# Nanobody design review: a helical site on a YlxR family protein

A tryptophan on a helix was the landmark of this site on the YlxR family protein from Tomitella. Around it lay a histidine, small alanines and several charged side chains.

Target sequence: MARFGTEARHRSGSSVAPVRTCVGCRGRGFRTDLLRVVSRPAQESKAGVSAPQDAVAASVVPDPRRRLPGRGAWIHPSWECVHAAERRRAFARALRVRGNPDTRPLAEYMAQIAPVRGGADGR

Starting nanobody (VHH): EVQLVESGGGQVETGGSLRLSCQASGSTSSIFIMAWFRQRPGKEREFVATIVLDKGTTTYGSSVKGRFTISRDNAKSTVYLQMNSLKPEDTAVYYCYAWKILSQSWGQGTQVTVSS

Predicted complex (target, then binder):
Amino acid sequence: MARFGTEARHRSGSSVAPVRTCVGCRGRGFRTDLLRVVSRPAQESKAGVSAPQDAVAASVVPDPRRRLPGRGAWIHPSWECVHAAERRRAFARALRVRGNPDTRPLAEYMAQIAPVRGGADGR
Amino acid sequence: EVQLVESGGGQVETGGSLRLSCQASGSTSSIFIMAWFRQRPGKEREFVATIVLDKGTTTYGSSVKGRFTISRDNAKSTVYLQMNSLKPEDTAVYYCYAWKILSQSWGQGTQVTVSS
Repeated sequence: MARFGTEARHRSGSSVAPVRTCVGCRGRGFRTDLLRVVSRPAQESKAGVSAPQDAVAASVVPDPRRRLPGRGAWIHPSWECVHAAERRRAFARALRVRGNPDTRPLAEYMAQIAPVRGGADGR
Repeated sequence: EVQLVESGGGQVETGGSLRLSCQASGSTSSIFIMAWFRQRPGKEREFVATIVLDKGTTTYGSSVKGRFTISRDNAKSTVYLQMNSLKPEDTAVYYCYAWKILSQSWGQGTQVTVSS
């Protein structure tokens, strides 16, 4: 029998929403609550100049549509979690890149979408 | 470490204008984004405007777009918020915020009160 019954009403999308750990606060959550980020290679050498005059570090790029290739990391979409990940150097470890990657692309994305959680929640 | 000091708050009538300033001091050369947030009475703190310091790129909250303008003077480590066409709903404490690698800083806030 080659065809296994599709009766399964188990639409078995096989996937429950995977649980991921936020690289900033280390809290666990479903992927639906987290922003995926990936590394982007450093901007490259120009053909006209062979010296590596701009050893620009890799960057951390937001991937809200989850379409970018490569190893990803997951983070709450909050400025607080981005800062925590920076302090812990978690981006480099999670994305397996050397050095301290440039978080400006992520910071610019975060500036457009989420308030910073501060302790000034009125309390 | 970075310290932020806001100024320029006060009382103003509906339709009026104010200009807030936020001066950063300390280790300011590594700051790459500055922003304004506000907290209205009984509400959570909300985003007002950001500026990316090296590019000058700005982003605004929908309730203030077209009325408020964020700008910078990098030589003075200062950002400004020009607030025009003020409404009673703009009454809040306005906070300056600075984002640098490995840290964030908040100012203590400046009160803006818009009377009807």

Every structure and binding outcome here came from a prediction model, and none was measured in an assay. Residues are numbered sequentially along each chain, not by an antibody scheme.

In the starting design, binder Ala35, Phe37, Thr50, Tyr97 and Trp99 surrounded that tryptophan, target Trp79. Binder Lys55 formed a salt bridge with target Glu108. Each mutant was made from, and compared with, the best design so far, called the reference.

## 1. Val52→Tyr

Val52→Tyr left the binder's predicted hold on the target far looser. In CDR2, valine had rested against target Glu108, and with tyrosine the model found no reliable pose. The ring may have been too large to fit beside the helix.

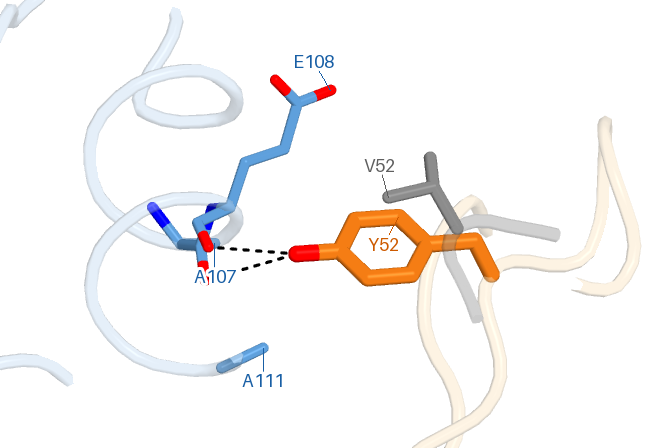
Val52→Tyr, with the old side chain in gray, the new in orange, and target Ala107, Glu108 and Ala111 in blue. Throughout, dashed lines are the polar contacts of just the one model drawn; a bond that most other predictions lack is treated as absent in the text.

## 2. Trp99→Asp, Lys100→His, Gln104→His

After these CDR3 mutations, the modelled interface was far less stable. Binder Trp99 had spanned target Trp79, Val82, His83, Ala107 and Met110, while Lys100 grazed target Glu86 and Gln104 lay against target His83. The mutant could not be placed confidently. A small acid probably suited that largely nonpolar patch poorly, though its effect was not isolated.

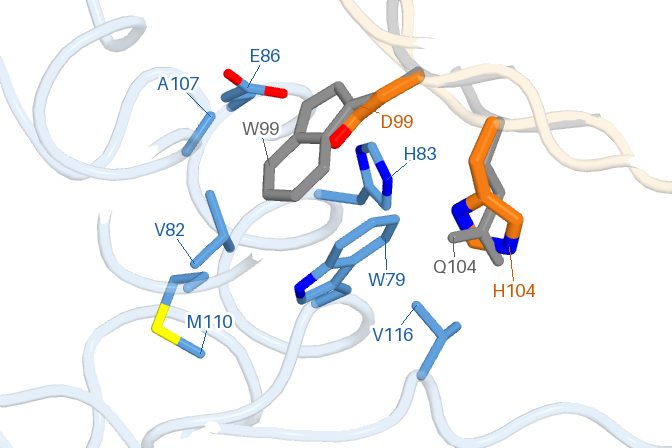
Trp99→Asp and Gln104→His, overlaid on the reference pose, with target Trp79, Val82 and His83.

## 3. Phe32→Trp, Trp99→Val

According to the model, this pair likely diminished binding greatly. Phe32 in CDR1 had leaned on target Arg104 and Ala107, and the mutant had no dependable pose. Valine kept binder position 99 nonpolar but presumably lacked tryptophan's reach. The larger ring at 32 could also have contributed.

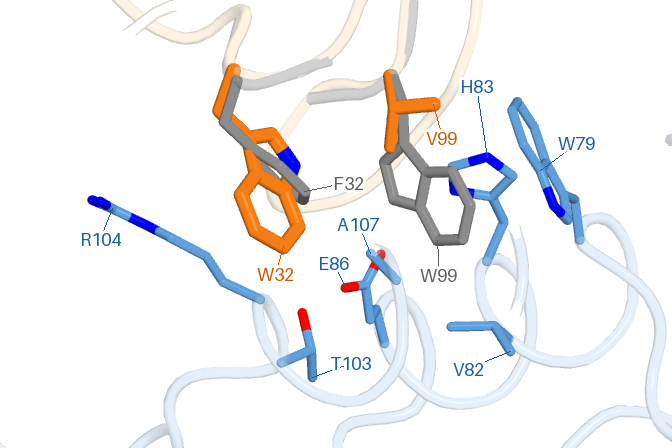
Trp99→Val and Phe32→Trp, overlaid on the reference pose, with target Trp79, Arg104 and Ala107.

## 4. Lys55→His, Trp99→Lys, Leu102→His

Next to the reference, this mutant was predicted to bind worse, and its placement was uncertain. It replaced the salt-bridge partner of target Glu108, the ring beside target Trp79, and the CDR3 leucine against target Glu86. Any of these losses might have mattered.

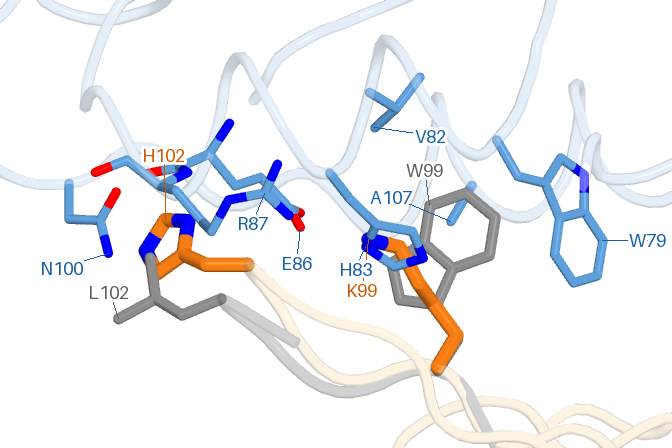
Trp99→Lys and Leu102→His, overlaid on the reference pose, with target Trp79, His83 and Glu86.

## 5. Lys100→Gln

Lys100→Gln tightened the predicted hold, and the mutant became the reference. Lysine had only brushed target Glu86, and glutamine made no lasting target contact. The binder shifted its pose, but the contacts did not explain the gain.

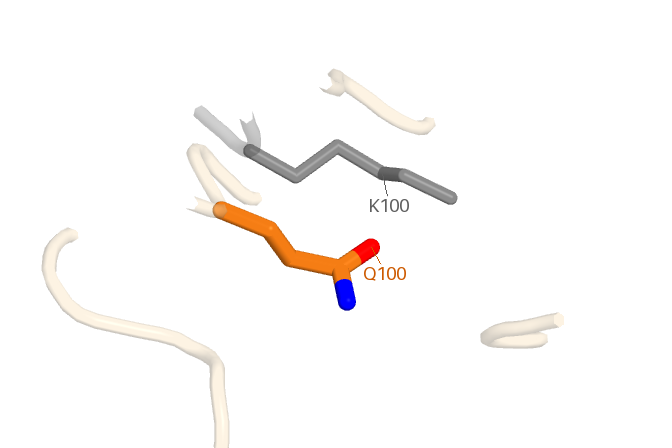
Lys100→Gln, with no target residue near enough to be drawn.

## 6. Gln100→Met, Ile101→Arg

With these mutations, the computed interface was more stable, and both were carried forward. Binder Met100 made a backbone hydrogen bond to target His83. Where Ile101 had simply touched target Arg104, arginine also formed a salt bridge with target Asp102 and a hydrogen bond to the backbone of target Asn100. These plausibly outweighed the nearby like charge of Arg104.

The pose moved as well. Binder Trp99 gained a hydrogen bond to target His83 and contact with target Thr103, while Ile33 reached target Trp79. Binder Asp54 no longer sat near the like-charged target Glu108. In exchange, binder Tyr97 lost its hydrogen bond to target His83, and Phe32 left target Ala107. Neither mutation could be credited alone.

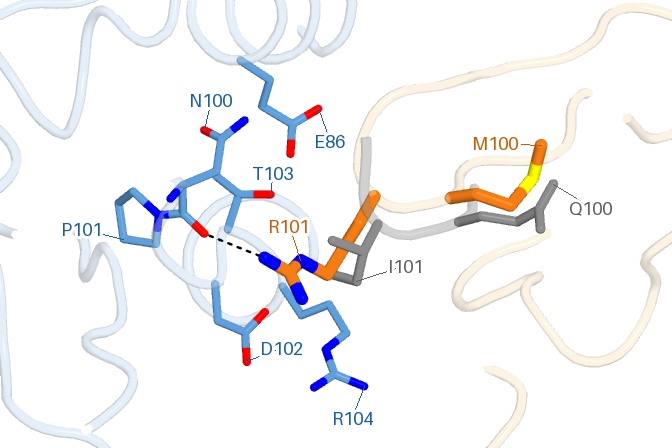
Ile101→Arg and Gln100→Met, with target Asn100, Asp102 and Arg104.

## 7. Ile33→Val

The model suggested that Ile33→Val diminished binding. The shorter CDR1 side chain still met target Trp79 but traded target Ala107 for Ala111. Binder Trp99 also lost both its packing and its hydrogen bond with target His83, so the cost may have been indirect.

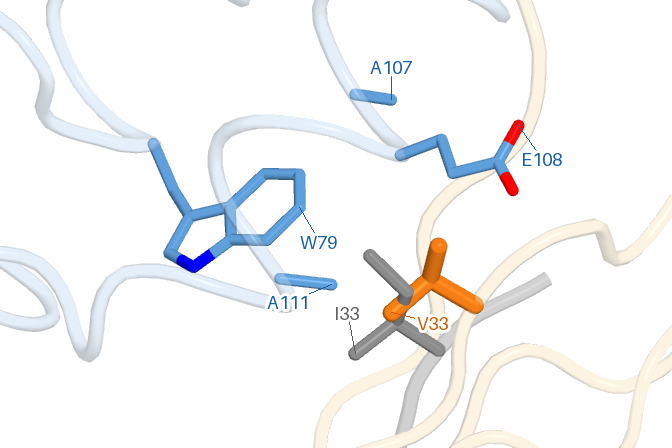
Ile33→Val, with target Trp79, Ala107 and Ala111.

## 8. Phe32→Asp

The Phe32→Asp mutant was expected to bind far worse than the reference. The phenyl ring had lain across target Arg104 and Glu108, and no convincing pose emerged without it. Aspartate offered little packing surface and may have been repelled by the glutamate.

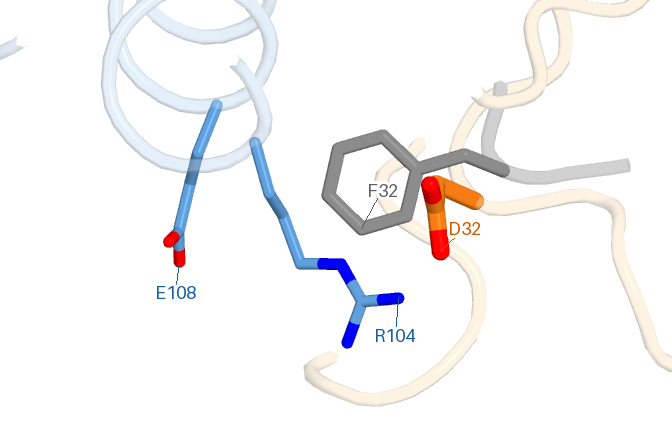
Phe32→Asp, with target Arg104 and Glu108.

## 9. Ile33→Tyr, Tyr97→Ile

These mutations left the predicted hold much looser. Binder Ile33 and CDR3 Tyr97 had both touched target Trp79, and the model could not settle the mutant on the target. Swapping the branched and aromatic shapes probably spoiled the fit around the indole.

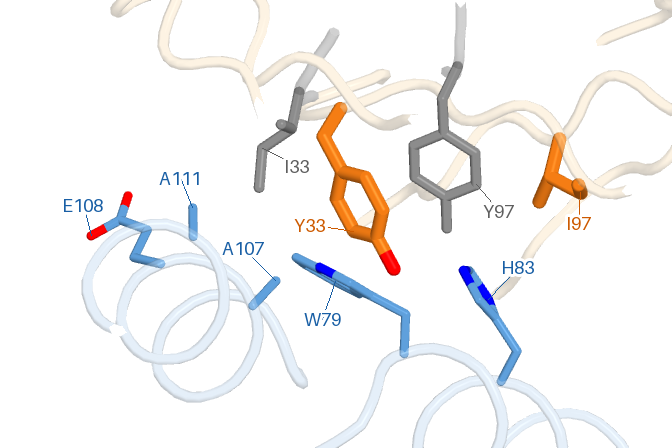
Ile33→Tyr and Tyr97→Ile, with target Trp79, His83 and Ala107.

## 10. Phe32→Gln, Gln104→Ser

The modelled interface after this pair was far less stable, with no trustworthy pose. Binder Phe32 had covered target Arg104 and Glu108, while Gln104 had packed against target His83 and hydrogen-bonded to it. Losing the ring was a plausible cause, as in mutant 8, but the two effects were not separated.

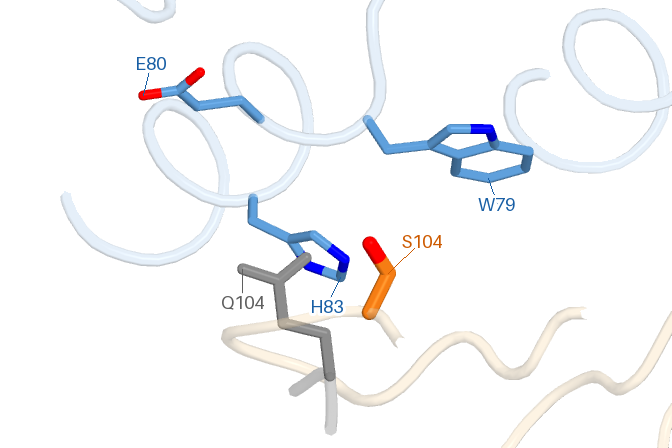
Gln104→Ser, with target Trp79, Glu80 and His83.

## 11. Tyr97→Phe, Ser103→Leu

By the model's account, these CDR3 mutations likely weakened binding. Phenylalanine preserved the contact with target Trp79, but leucine lacked serine's backbone hydrogen bond to target His83. Binder Trp99 also lost its hold on that histidine, though Ile33 gained target Ala111. The looser attachment to His83 may explain the decline.

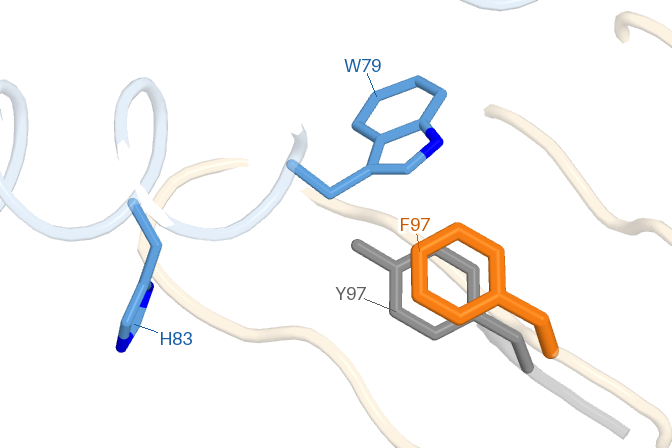
Tyr97→Phe, with target Trp79 and His83.

## 12. Phe32→Tyr, Ser103→Arg

Against the reference, this mutant was predicted to bind far worse. Tyrosine kept target Arg104 but lost Glu108, and arginine merely skimmed target His83, without the backbone hydrogen bond. Binder Ile33 left target Trp79, and Trp99 left target Thr103 and Arg104. A new salt bridge from binder Asp54 to target Arg104 apparently could not compensate.

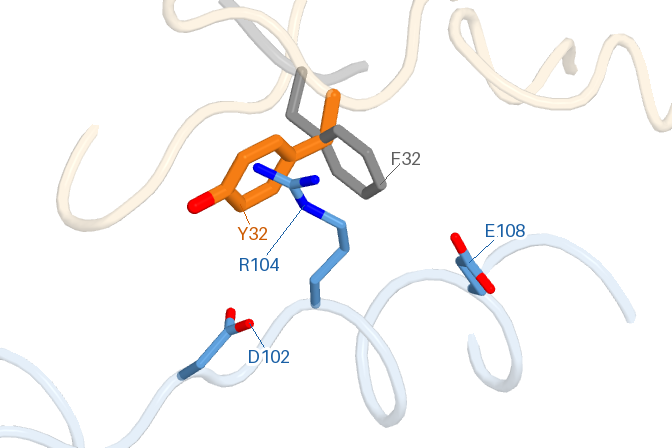
Phe32→Tyr, with target Asp102, Arg104 and Glu108.

## 13. Met100→Lys, Leu102→Trp, Gln104→Ser

These three mutations made the computed hold tighter and gave a new reference. Binder Trp102 kept leucine's packing and backbone hydrogen bond with target Glu86 and also reached target Asn100. Binder positions 100 and 104 gave up their hydrogen bonds to target His83, and Trp99 lost target Thr103. The broader ring may have outweighed these losses, although it was never tested alone.

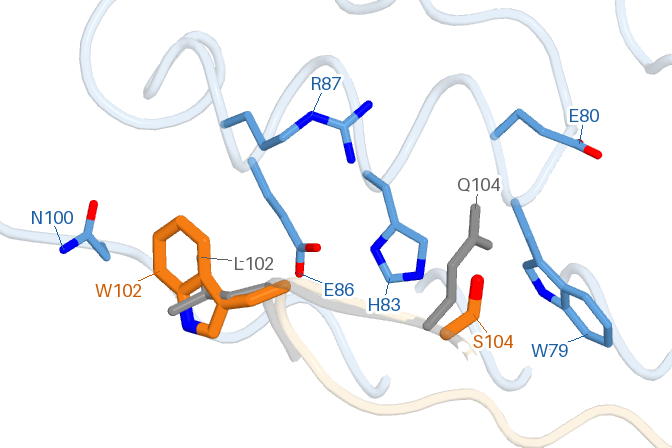
Leu102→Trp and Gln104→Ser, with target His83, Glu86 and Asn100.

## 14. Trp99→Ser, Trp102→Asp, Ser104→Thr

After these mutations, the predicted interface was much less stable, and the pose was unresolved. Binder Ser104 had scarcely met the target, whereas the two tryptophans had covered target Trp79, His83, Glu86 and their neighbours. Small polar replacements probably left that surface bare, and the aspartate risked repulsion from target Glu86.

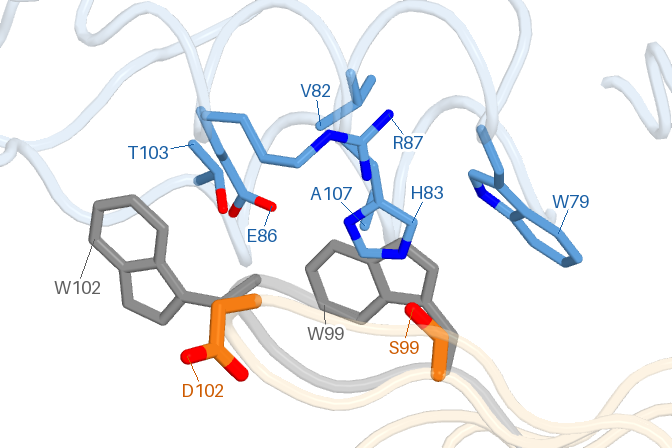
Trp99→Ser and Trp102→Asp, overlaid on the reference pose, with target Trp79, His83 and Glu86.

## 15. Ile33→Val, Asp54→Glu

In the model, this pair had little effect on binding, and the reference stayed. Valine exchanged target Trp79 and Ala107 for Ala111, while neither acid at CDR2 position 54 made steady target contact. Binder Phe32 gained target Ala107, Trp99 regained target Thr103, and Thr50 hydrogen-bonded to the backbone of target Ala111. Unlike in mutant 7, Trp99 kept target His83, perhaps explaining why valine was tolerated here.

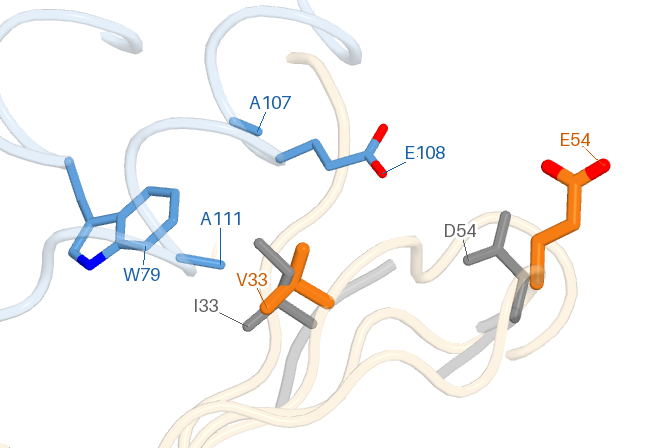
Ile33→Val and Asp54→Glu, with target Trp79, Ala107, Glu108 and Ala111.

## 16. Ile33→Val, Trp102→Gly

This mutant was computed to bind far worse than the reference. The pose shifted, leaving valine only glancing contacts. Glycine made backbone hydrogen bonds to target His83 and Glu86 but offered none of the ring's packing. Binder Arg101 gained a hydrogen bond to target Asn100 but lost its salt bridge to target Asp102, and Trp99 lost its hydrogen bond to target His83. A bulky residue at binder position 102 may have helped keep CDR3 in place.

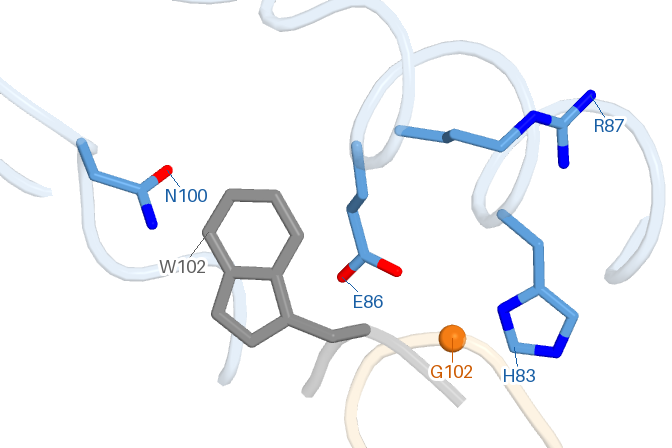
Trp102→Gly, with target His83, Glu86 and Asn100.

## 17. Phe32→Tyr, Trp99→Leu, Arg101→Gln

These mutations left the expected hold far looser, and the model gave no firm placement. They altered the ring against target Arg104 and Glu108, the indole bonded to target His83, and the charge paired with target Asp102. Leucine's side chain cannot hydrogen-bond and glutamine cannot form a salt bridge, so several losses may have combined.

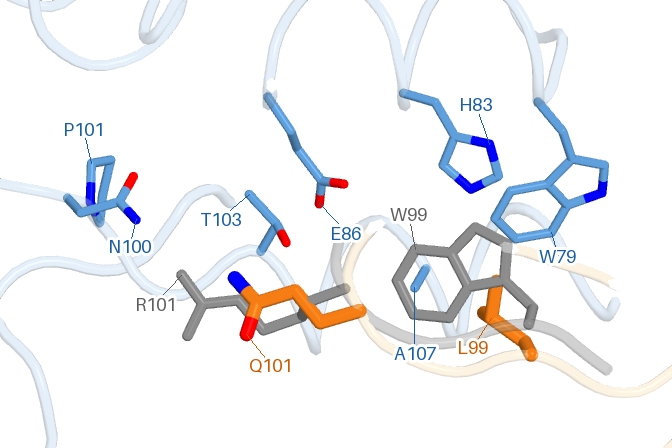
Trp99→Leu and Arg101→Gln, with target Trp79, His83, Asn100 and Pro101.

## The resulting design and what the target wanted

The best design was mutant 13: EVQLVESGGGQVETGGSLRLSCQASGSTSSIFIMAWFRQRPGKEREFVATIVLDKGTTTYGSSVKGRFTISRDNAKSTVYLQMNSLKPEDTAVYYCYAWKRWSSSWGQGTQVTVSS

It was predicted to bind far better than the start, with a confidently modelled interface. It carried Ile101→Arg, Leu102→Trp and Gln104→Ser, while position 100 had returned to lysine.

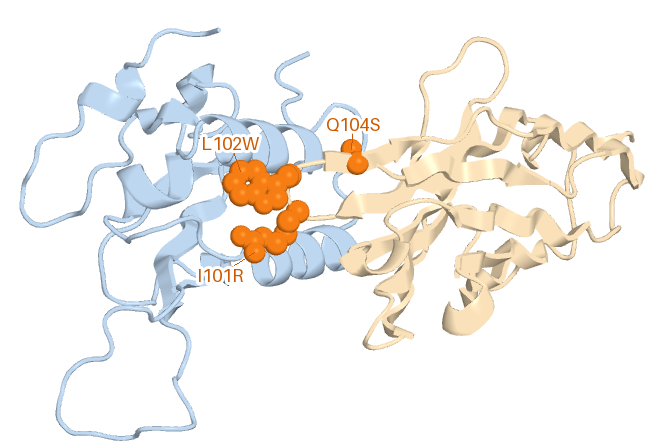
The final complex, with the target in pale blue, the binder in pale orange, and side chains that differ from the start as orange spheres.

The predictions favored a nonpolar, largely aromatic enclosure for target Trp79, built from binder Ile33, Phe37, Tyr97 and Trp99. Around target Glu108, they favored binder Phe32, a compact Val52 and the salt bridge from Lys55.

In CDR3, they favored hydrogen bonds to target His83 from Trp99 and the Ser103 backbone, arginine at 101 for target Asp102 and the adjacent loop backbone, and a broad ring at 102 across target Glu86 and Asn100.

They disfavored tyrosine at binder position 52 and every mutant that replaced Phe32 or Trp99, shrank Trp102, or broke the hydrogen bond between Trp99 and target His83. Most of those mutants carried several changes, so the cost of each remained an inference.